# Side-chain replacements in an antibody Fv against a Natronococcus SirA-like protein

The target was the SirA-like domain-containing protein from Natronococcus.

Target sequence: MTETTEPDVTIDSRDATCPGPLMDLIGRVKTLEPGTVVELQTTERNSTTDVPEWLEEAGHDLLGIDERDDHWNIYVEVN

Starting antibody Fv, numbered sequentially along each chain: VH: QVQLQQSGPELVRPGASVKISCKASGYIDTDDLMNWVKQRPGQGLEWIGWILPVIARTKYNEKFKGKATLTVDKSSSTAFMQLSSLTSEDSAVYFCATLTLNFESYWGQGTTVTVSS VL: DIVMTQAAFSNPVTLGTSASISCRSSKSFVDSDGEHRLYWYLQRPGQSPQLLIYRASNRASGVPDRFSGSGSGTDFALRISRVEAEDVGVYYCGQEYDGVLTFGTGTKLELK

The two are predicted to dock like this:
């Protein structure tokens, strides 16, 4: 699921600290159509727990989390 | 119509604590942040912090860390702010508000806190 | 860290004419989709603040089209094209970055 996922939208939040990456995702998802695949890029470890928790409450799907050398890519499907 | 109703005015002594409530009626998107804002008499707006009710995540203005504590009771659609170790500098009107993440913004009527000896 | 600067008073205006209120940020921010998270609020006397503009130039729901926002980088403006008596109050800009909201110092709109 991870490195071969081709996102429709990439959100680069690598310069943001908690909860900036989650807030960037929340704001962007409200403008996206169901079925959109989002790649969220973050250097905040807390995003790897807060984002999945938010997705579950909001009813979106977590597709996967890919750990790179210096950041995480979190993949989301909008419902 | 969405409405944020805050608890009534508080008159307290220095060193005490106070807890202000902000109850939502009508529909509010639980994905929105609930912000708290301070306004001293004749002064501008000062952001205290927010809480994201769905996961109870908080963010504070550094000036208010240790002063303000934000909580939420989702079952009653009520947000709370506790202010501790009150001094005269805490005398102000405090607002709850949905800001920034929603294309609509709703503000409570404000709660006046007066700290006097 | 971030300072949002506004003049304390606008130039006085006559009803029905235009007013412009400026806001300067000490730093320029854009979010990951290239938008400024810059907001304008109006606080009428004795009332709670009301959102007028979000993302620098978008009017909030129910806000008349005589209000418009513009600017980018560190310089932003709110324009009111046909000032009415109900527009009297204090106007605040605000900038959100990394979850932190910073308000400007406020500009009081004065009528002649």
């Amino acid at each position: 699921m991870t490195e071969t996922t081709e996102p429709d939208v990439t959100i680069d939040s690598r310069d943001a600290t908690c909860p900036g990456p989650l807030m960037d995702l929340i704001g962007r998802v409200k403008t996206l159509e169901p079925g959109t695949v989002v790649e969220l890029q973050t250097t905040e470890r807390n995003s790897t727990t807060d984002v999945p928790e938010w997705l579950e409450e909001a009813g979106h799907d977590l597709l996967g989390i890919d750990e790179r050398d210096d950041h995480w890519n979190i993949y989301v499907e909008v419902n | 119509q969405v409405q944020l109703q805050q608890s009534g005015p508080e008159l307290v002594r220095p060193g005490a604590s106070v807890k202000i409530s902000c109850k939502a009626s009508g529909y509010i998107d639980t994905d929105d942040l609930m912000n708290w804002v301070k306004q001293r008499p004749g002064q501008g707006l000062e952001w205290i912090g927010w809480i994201l009710p769905v996961i109870a995540r908080t963010k504070y203005n550094e000036k208010f860390k240790g002063k303000a504590t934000l909580t939420v009771d989702k079952s009653s659609s009520t947000a709370f702010m506790q202010l501790s170790s009150l001094t005269s500098e805490d005398s102000a009107v405090y607002f709850c508000a949905t800001l920034t993440l929603n294309f609509e913004s709703y503000w409570g009527q404000g709660t006046t806190v007066t700290v006097s000896s | 860290d971030i300072v949002m600067t506004q003049a304390a008073f606008s130039n006085p205006v006559t009803l029905g004419t235009s007013a412009s209120i400026s806001c300067r940020s000490s730093k320029s921010f854009v979010d990951s989709d290239g938008e400024h998270r810059l907001y304008w609020y109006l606080q009428r006397p004795g009332q709670s603040p009301q959102l007028l503009i979000y993302r620098a130039s978008n009017r909030a729901s129910g806000v008349p089209d005589r209000f418009s926002g513009s600017g980018s980088g560190t310089d932003f403006a709110l324009r009111i094209s046909r000032v009415e008596a109900e527009d009297v109050g204090v106007y605040y800009c605000g900038q959100e970055y990394d979850g932190v909201l910073t308000f400007g110092t406020g500009t009081k709109l004065e009528l002649k």

All structures and changes in binding described here came from a model's predictions for each variant, not from measurements.

## Light-chain Val30→Leu

The first design lengthened light-chain Val30, a CDR-L1 residue with no consistent contact with the target. Computed binding stayed about the same, and the starting design was kept. Leucine made no lasting contact either, so its extra carbon probably had nothing to act on.

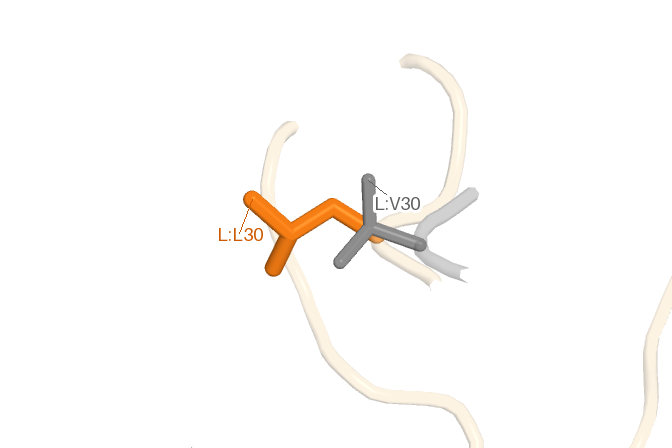
Light-chain Val30→Leu, with the old side chain gray and the new one orange; target residues, blue in other close-ups, are too distant to appear. Throughout, dashed lines are the polar contacts of just the one model drawn; the text follows the consensus of the predictions, so the two can differ.

## Heavy-chain Ile55→Leu

In CDR-H2, heavy-chain Ile55 rested against target Glu53. Replacing it with leucine made little difference to predicted binding, so isoleucine stayed. Leucine still met Glu53, although light-chain Asp98 lost its packing against target Thr17. The site seemed to accept either branching pattern in a nonpolar side chain of this size.

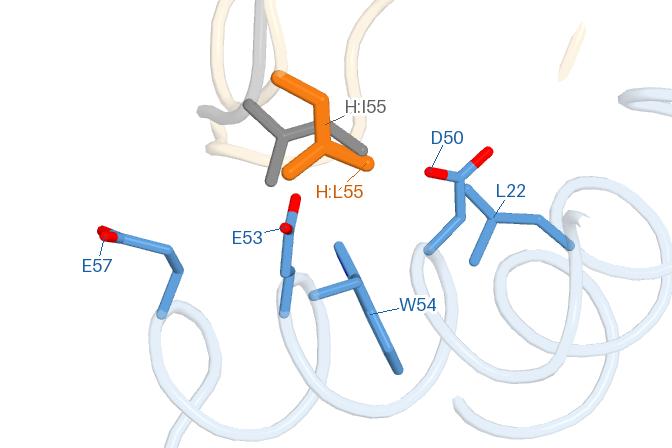
Heavy-chain Ile55→Leu with target Leu22, Asp50, Glu53, Trp54 and Glu57.

## Light-chain Arg37→Lys

Light-chain Arg37, in CDR-L1, formed a salt bridge with target Asp24. The design with lysine there was a comparable predicted binder and was not carried forward. Lysine kept the positive charge but only grazed Asp24, suggesting that a close ion pair was not essential here.

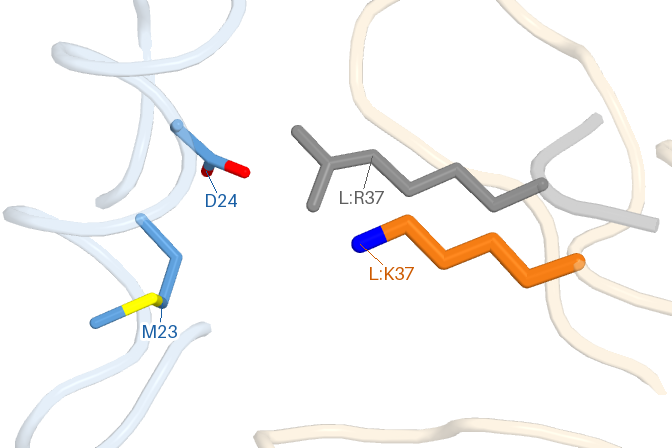
Light-chain Arg37→Lys with target Met23 and Asp24.

## Light-chain Arg37→His

The same light-chain arginine, paired with target Asp24, was next replaced by the shorter, mostly neutral histidine. Computed binding hardly moved, and arginine was retained. Histidine had no stable target contact, and light-chain Asp33 also parted from target Arg28. Together with the lysine result, this implied that the bridge added little, as often happens when water competes for the charged groups.

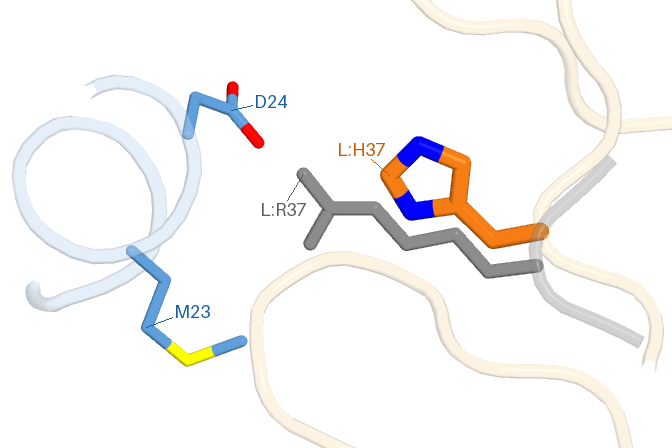
Light-chain Arg37→His with target Met23 and Asp24.

## Light-chain Ser32→Thr

Light-chain Ser32, which lay against target Ile11 from CDR-L1, was replaced with threonine. Predicted binding was essentially unchanged, leaving the starting design as the best design so far. Threonine kept the Ile11 contact, and heavy-chain Arg57 gained one with target Pro19. An added methyl group was apparently too small a change to matter.

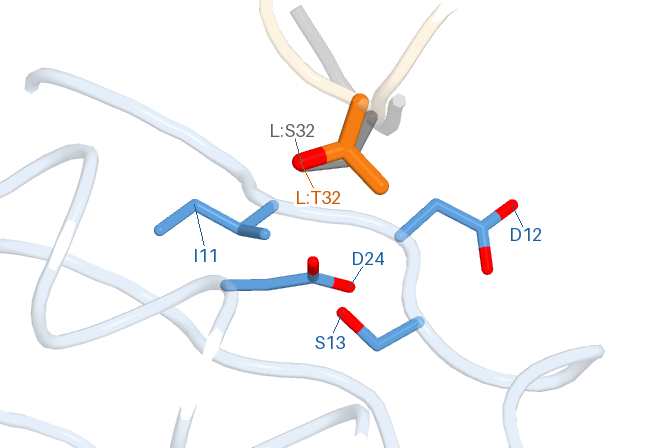
Light-chain Ser32→Thr with target Ile11, Asp12, Ser13 and Asp24.

## Heavy-chain Trp50→Met

Heavy-chain Trp50 set its broad ring against target Pro19 and Met23 from CDR-H2. With methionine in its place, computed binding went up sharply, and this became the best design so far.

Methionine touched only Pro19, but contacts appeared elsewhere. Heavy-chain Leu52 met target Leu22 and Ile26, and heavy-chain Thr30 made a backbone hydrogen bond to target Trp54. The slimmer, more flexible side chain may have let the surrounding loops settle against the target, a benefit that its own contacts would not reveal.

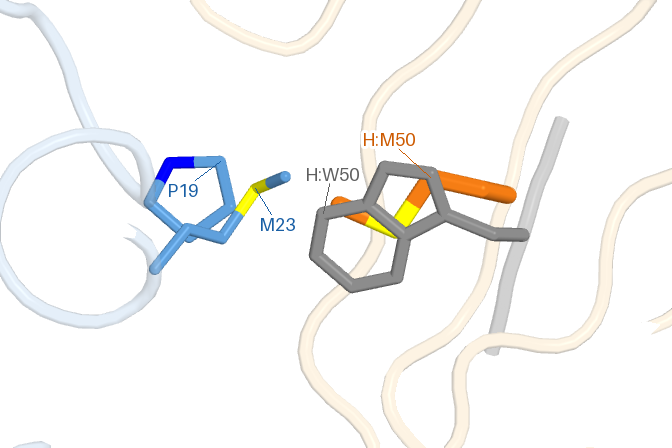
Heavy-chain Trp50→Met with target Pro19 and Met23.

## Heavy-chain Leu52→Gly

With heavy-chain Met50 carried forward, this design put glycine in place of heavy-chain Leu52, the CDR-H2 residue now touching target Leu22 and Ile26. It was a poorer predicted binder, so leucine stayed. Glycine made no persistent contact, while heavy-chain Leu33 reached target Met23 and heavy-chain Arg57 reached target Asn46. Those gains probably could not offset uncovering a hydrophobic patch, and glycine may also have loosened the loop.

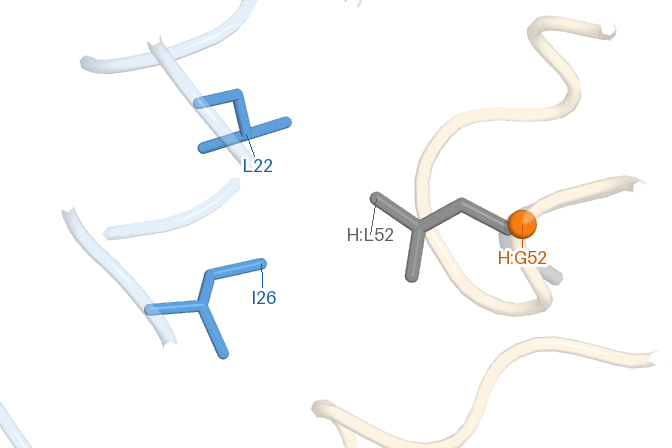
Heavy-chain Leu52→Gly with target Leu22 and Ile26.

## Heavy-chain Leu101→Met

In CDR-H3, heavy-chain Leu101 lay along a target helix at Ile26, Gly27 and Lys30. Methionine left computed binding about level and was not adopted. It preserved the contacts with Ile26 and Lys30 but not Gly27, and seemed an adequate nonpolar substitute with no advantage of its own.

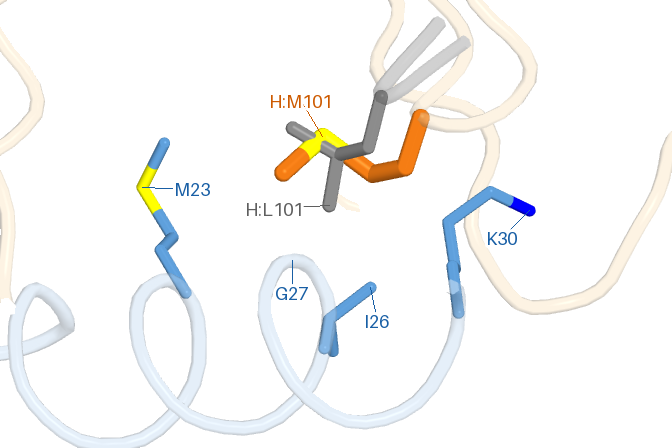
Heavy-chain Leu101→Met with target Met23, Ile26, Gly27 and Lys30.

## Heavy-chain Arg57→Trp

Heavy-chain Arg57, in CDR-H2, leaned on target Cys18 and Pro19 while forming a salt bridge with target Asp50. Replacing it with tryptophan gave a far poorer predicted binder, which was set aside.

Tryptophan still touched Cys18 and Pro19 but could not supply the bridge. Neighbouring heavy-chain residues suffered too: Met50 lost target Pro19, Leu52 lost target Leu22, and Lys59 lost its hydrogen bond to target Thr17. The likely cost was the missing charge combined with a rigid ring that disturbed the fit of the loop.

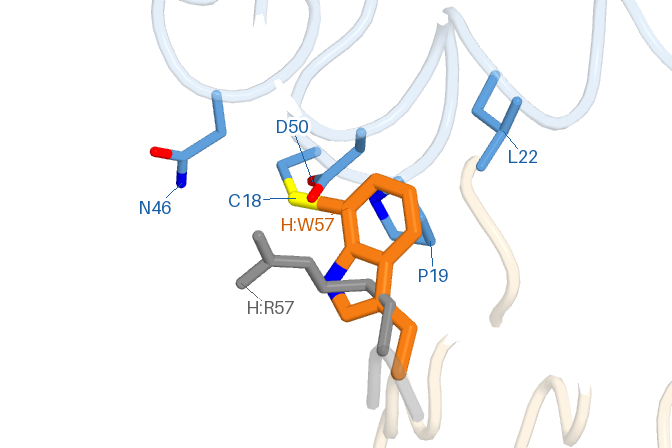
Heavy-chain Arg57→Trp with target Cys18, Pro19, Leu22, Asn46 and Asp50.

## Heavy-chain Asn102→His

Histidine replaced heavy-chain Asn102, a CDR-H3 residue in contact with target Lys30. Computed binding held roughly steady, and asparagine remained. Histidine did not consistently reach the target, which suggested that the original contact had been dispensable.

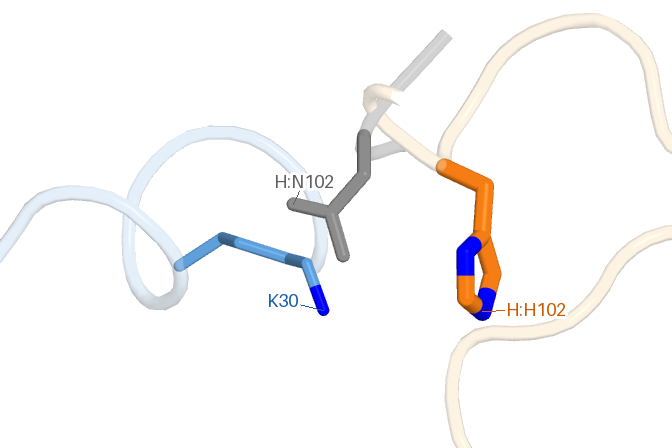
Heavy-chain Asn102→His with target Lys30.

## Light-chain Ser32→Phe

Light-chain Ser32 only brushed target Ile11 in the best design so far. Changing it to phenylalanine produced a better predicted binder, and the replacement was carried forward alongside heavy-chain Met50.

The ring lay against target Arg28. In the heavy chain, Asp31 gained a hydrogen bond to target Trp54 and Leu33 met target Met23, while Thr30 lost its links to target Trp54 and Ala58, and Leu101 left target Ile26. Aromatic faces pair well with arginine's flat, charged end, which may explain a gain that threonine had not offered, although threonine was tried before Met50 was present.

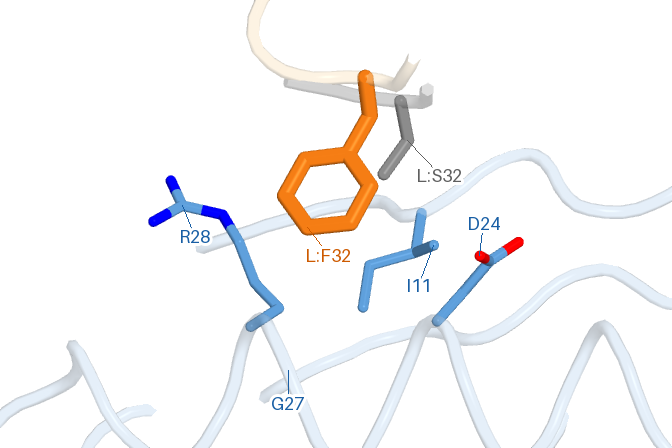
Light-chain Ser32→Phe with target Ile11, Asp24, Gly27 and Arg28.

## Heavy-chain Ile55→Glu

Heavy-chain Ile55 by now sat among target Leu22, Asp50, Glu53 and Trp54. When glutamate replaced it, computed binding went down steeply, and isoleucine was kept.

The new carboxylate lay close to the negative charges of Asp50 and Glu53, and the contacts with Leu22 and Trp54 disappeared. Changes elsewhere, including a new salt bridge from heavy-chain Lys74 to target Glu57, did not compensate. Since leucine had been tolerated earlier, charge repulsion and lost hydrophobic contact were the likely causes.

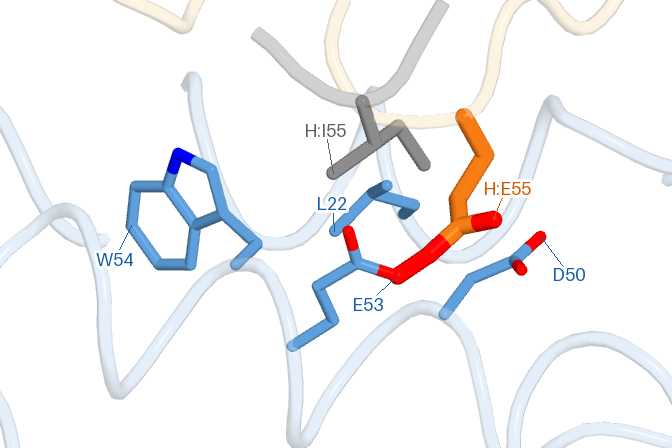
Heavy-chain Ile55→Glu with target Leu22, Asp50, Glu53 and Trp54.

## Heavy-chain Leu52→Tyr / light-chain Glu96→Asp

This design combined tyrosine in place of heavy-chain Leu52, which touched target Leu22, with aspartate in place of light-chain Glu96, a CDR-L3 residue that skimmed target Met23. It was a much poorer predicted binder, and neither replacement was kept.

Tyrosine contacted target Leu22, Met23, Ile26 and Trp54, hydrogen-bonding to the last, while aspartate had no regular target partner. Heavy-chain Leu101 regained target Ile26, but heavy-chain Asp31 and Val54 lost their hold on Trp54. The larger ring may have displaced its neighbours despite its own broad contact, though the light-chain replacement could also have been responsible.

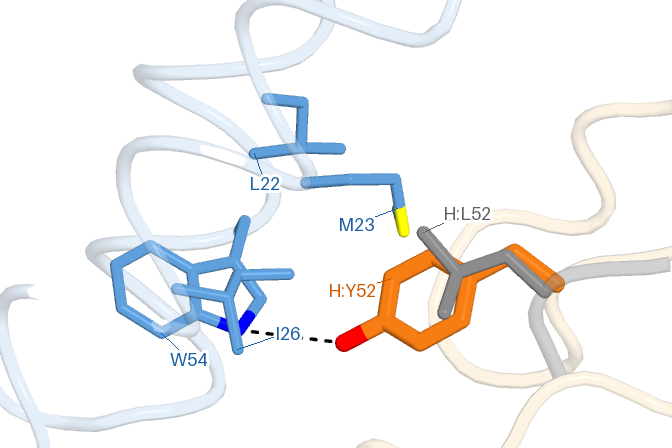
Heavy-chain Leu52→Tyr with target Leu22, Met23, Ile26 and Trp54.

## Heavy-chain Arg57→Glu / light-chain Phe32→Ser

Glutamate replaced heavy-chain Arg57, the partner of target Cys18, Pro19 and Asp50, while light-chain Phe32, against target Arg28, reverted to serine. Computed binding went down, so the best design so far stood.

Glutamate still touched Pro19 but brought a like charge near Asp50, and serine returned to target Ile11. Among other shifts, heavy-chain Lys74 paired with target Glu57, and heavy-chain Met50 and Leu101 met target Met23. Both replacements plausibly hurt, since one reversed a complementary charge and the other undid an earlier gain, but their shares could not be separated.

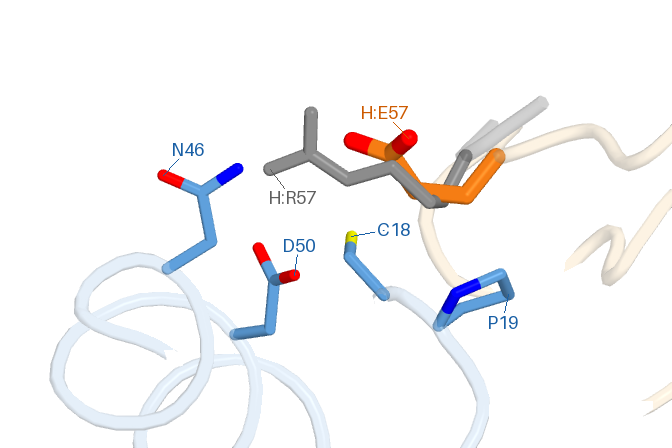
Heavy-chain Arg57→Glu with target Cys18, Pro19, Asn46 and Asp50.

## Heavy-chain Leu101→His / light-chain Gly99→His

Histidines replaced heavy-chain Leu101, which rested on target Lys30, and light-chain Gly99, a CDR-L3 residue in marginal contact with target Met23. Computed binding went up, and both were kept.

Heavy-chain His101 touched target Ile26 and Lys30. Light-chain His99 fitted against target Gly20 and Met23 and hydrogen-bonded to target Asp24. Heavy-chain Leu52 and Arg57 broadened their contacts, while heavy-chain Asp31 and light-chain Asp98 lost some packing. Filling the space beside glycine with a hydrogen-bonding ring offered a plausible explanation, but neither histidine was tried alone, so the credit belonged to the pair.

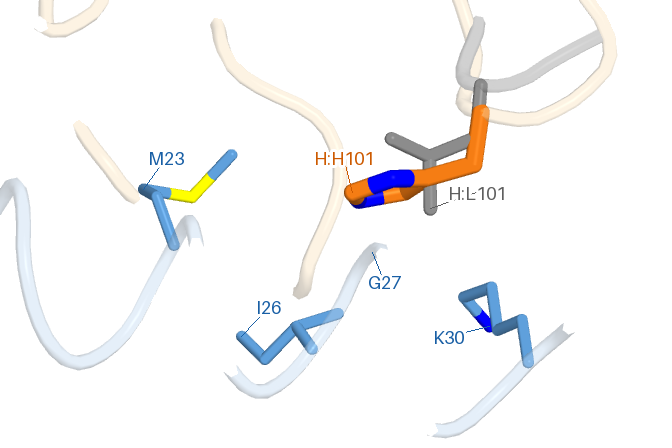
Heavy-chain Leu101→His with target Met23, Ile26, Gly27 and Lys30.

## The final design

The best design overall carried heavy-chain Trp50→Met / Leu101→His and light-chain Ser32→Phe / Gly99→His. It was a far better predicted binder than the start, and its interface was modelled with confidence.

Final sequence: VH: QVQLQQSGPELVRPGASVKISCKASGYIDTDDLMNWVKQRPGQGLEWIGMILPVIARTKYNEKFKGKATLTVDKSSSTAFMQLSSLTSEDSAVYFCATLTHNFESYWGQGTTVTVSS VL: DIVMTQAAFSNPVTLGTSASISCRSSKSFVDFDGEHRLYWYLQRPGQSPQLLIYRASNRASGVPDRFSGSGSGTDFALRISRVEAEDVGVYYCGQEYDHVLTFGTGTKLELK

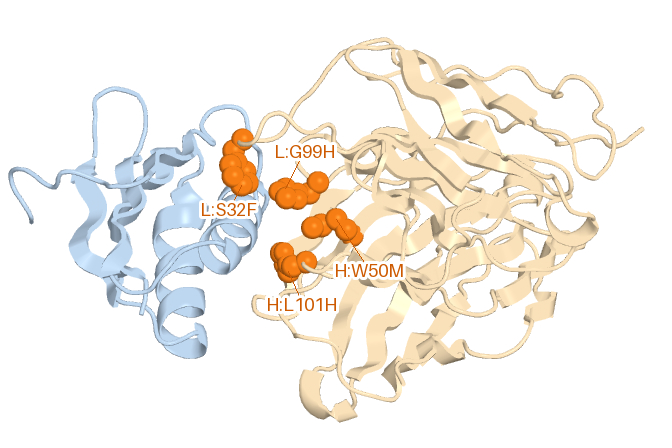
The whole final complex, with the target pale blue, the binder pale orange and the side chains that differ from the start as orange spheres.

## What this target wants from a binder

The predictions favored medium-sized nonpolar side chains in CDR-H2, facing target Pro19, Leu22 and Met23: methionine at heavy-chain 50, leucine at 52 and isoleucine at 55, where leucine also served in the starting design. Beside them, they favored heavy-chain Arg57, whose positive charge complemented target Asp50.

Around that core, they favored an aromatic ring at light-chain 32 against target Arg28, and histidines together at light-chain 99 and heavy-chain 101. The final model also showed heavy-chain Asp29 and Asp31 pairing with target Lys30, and heavy-chain Lys59 and light-chain Asp98 hydrogen-bonding to target Thr17, although these positions were never varied. The replacements tried at light-chain 30 and 37 and heavy-chain 102 mattered little.

The predictions argued against tryptophan at heavy-chain 50 or 57, glycine at heavy-chain 52, and negative charge near target Asp50 and Glu53. They also disfavored heavy-chain Tyr52 combined with light-chain Asp96. Overall, they favored side chains that suited the local charge and left their neighbours room to reach the target.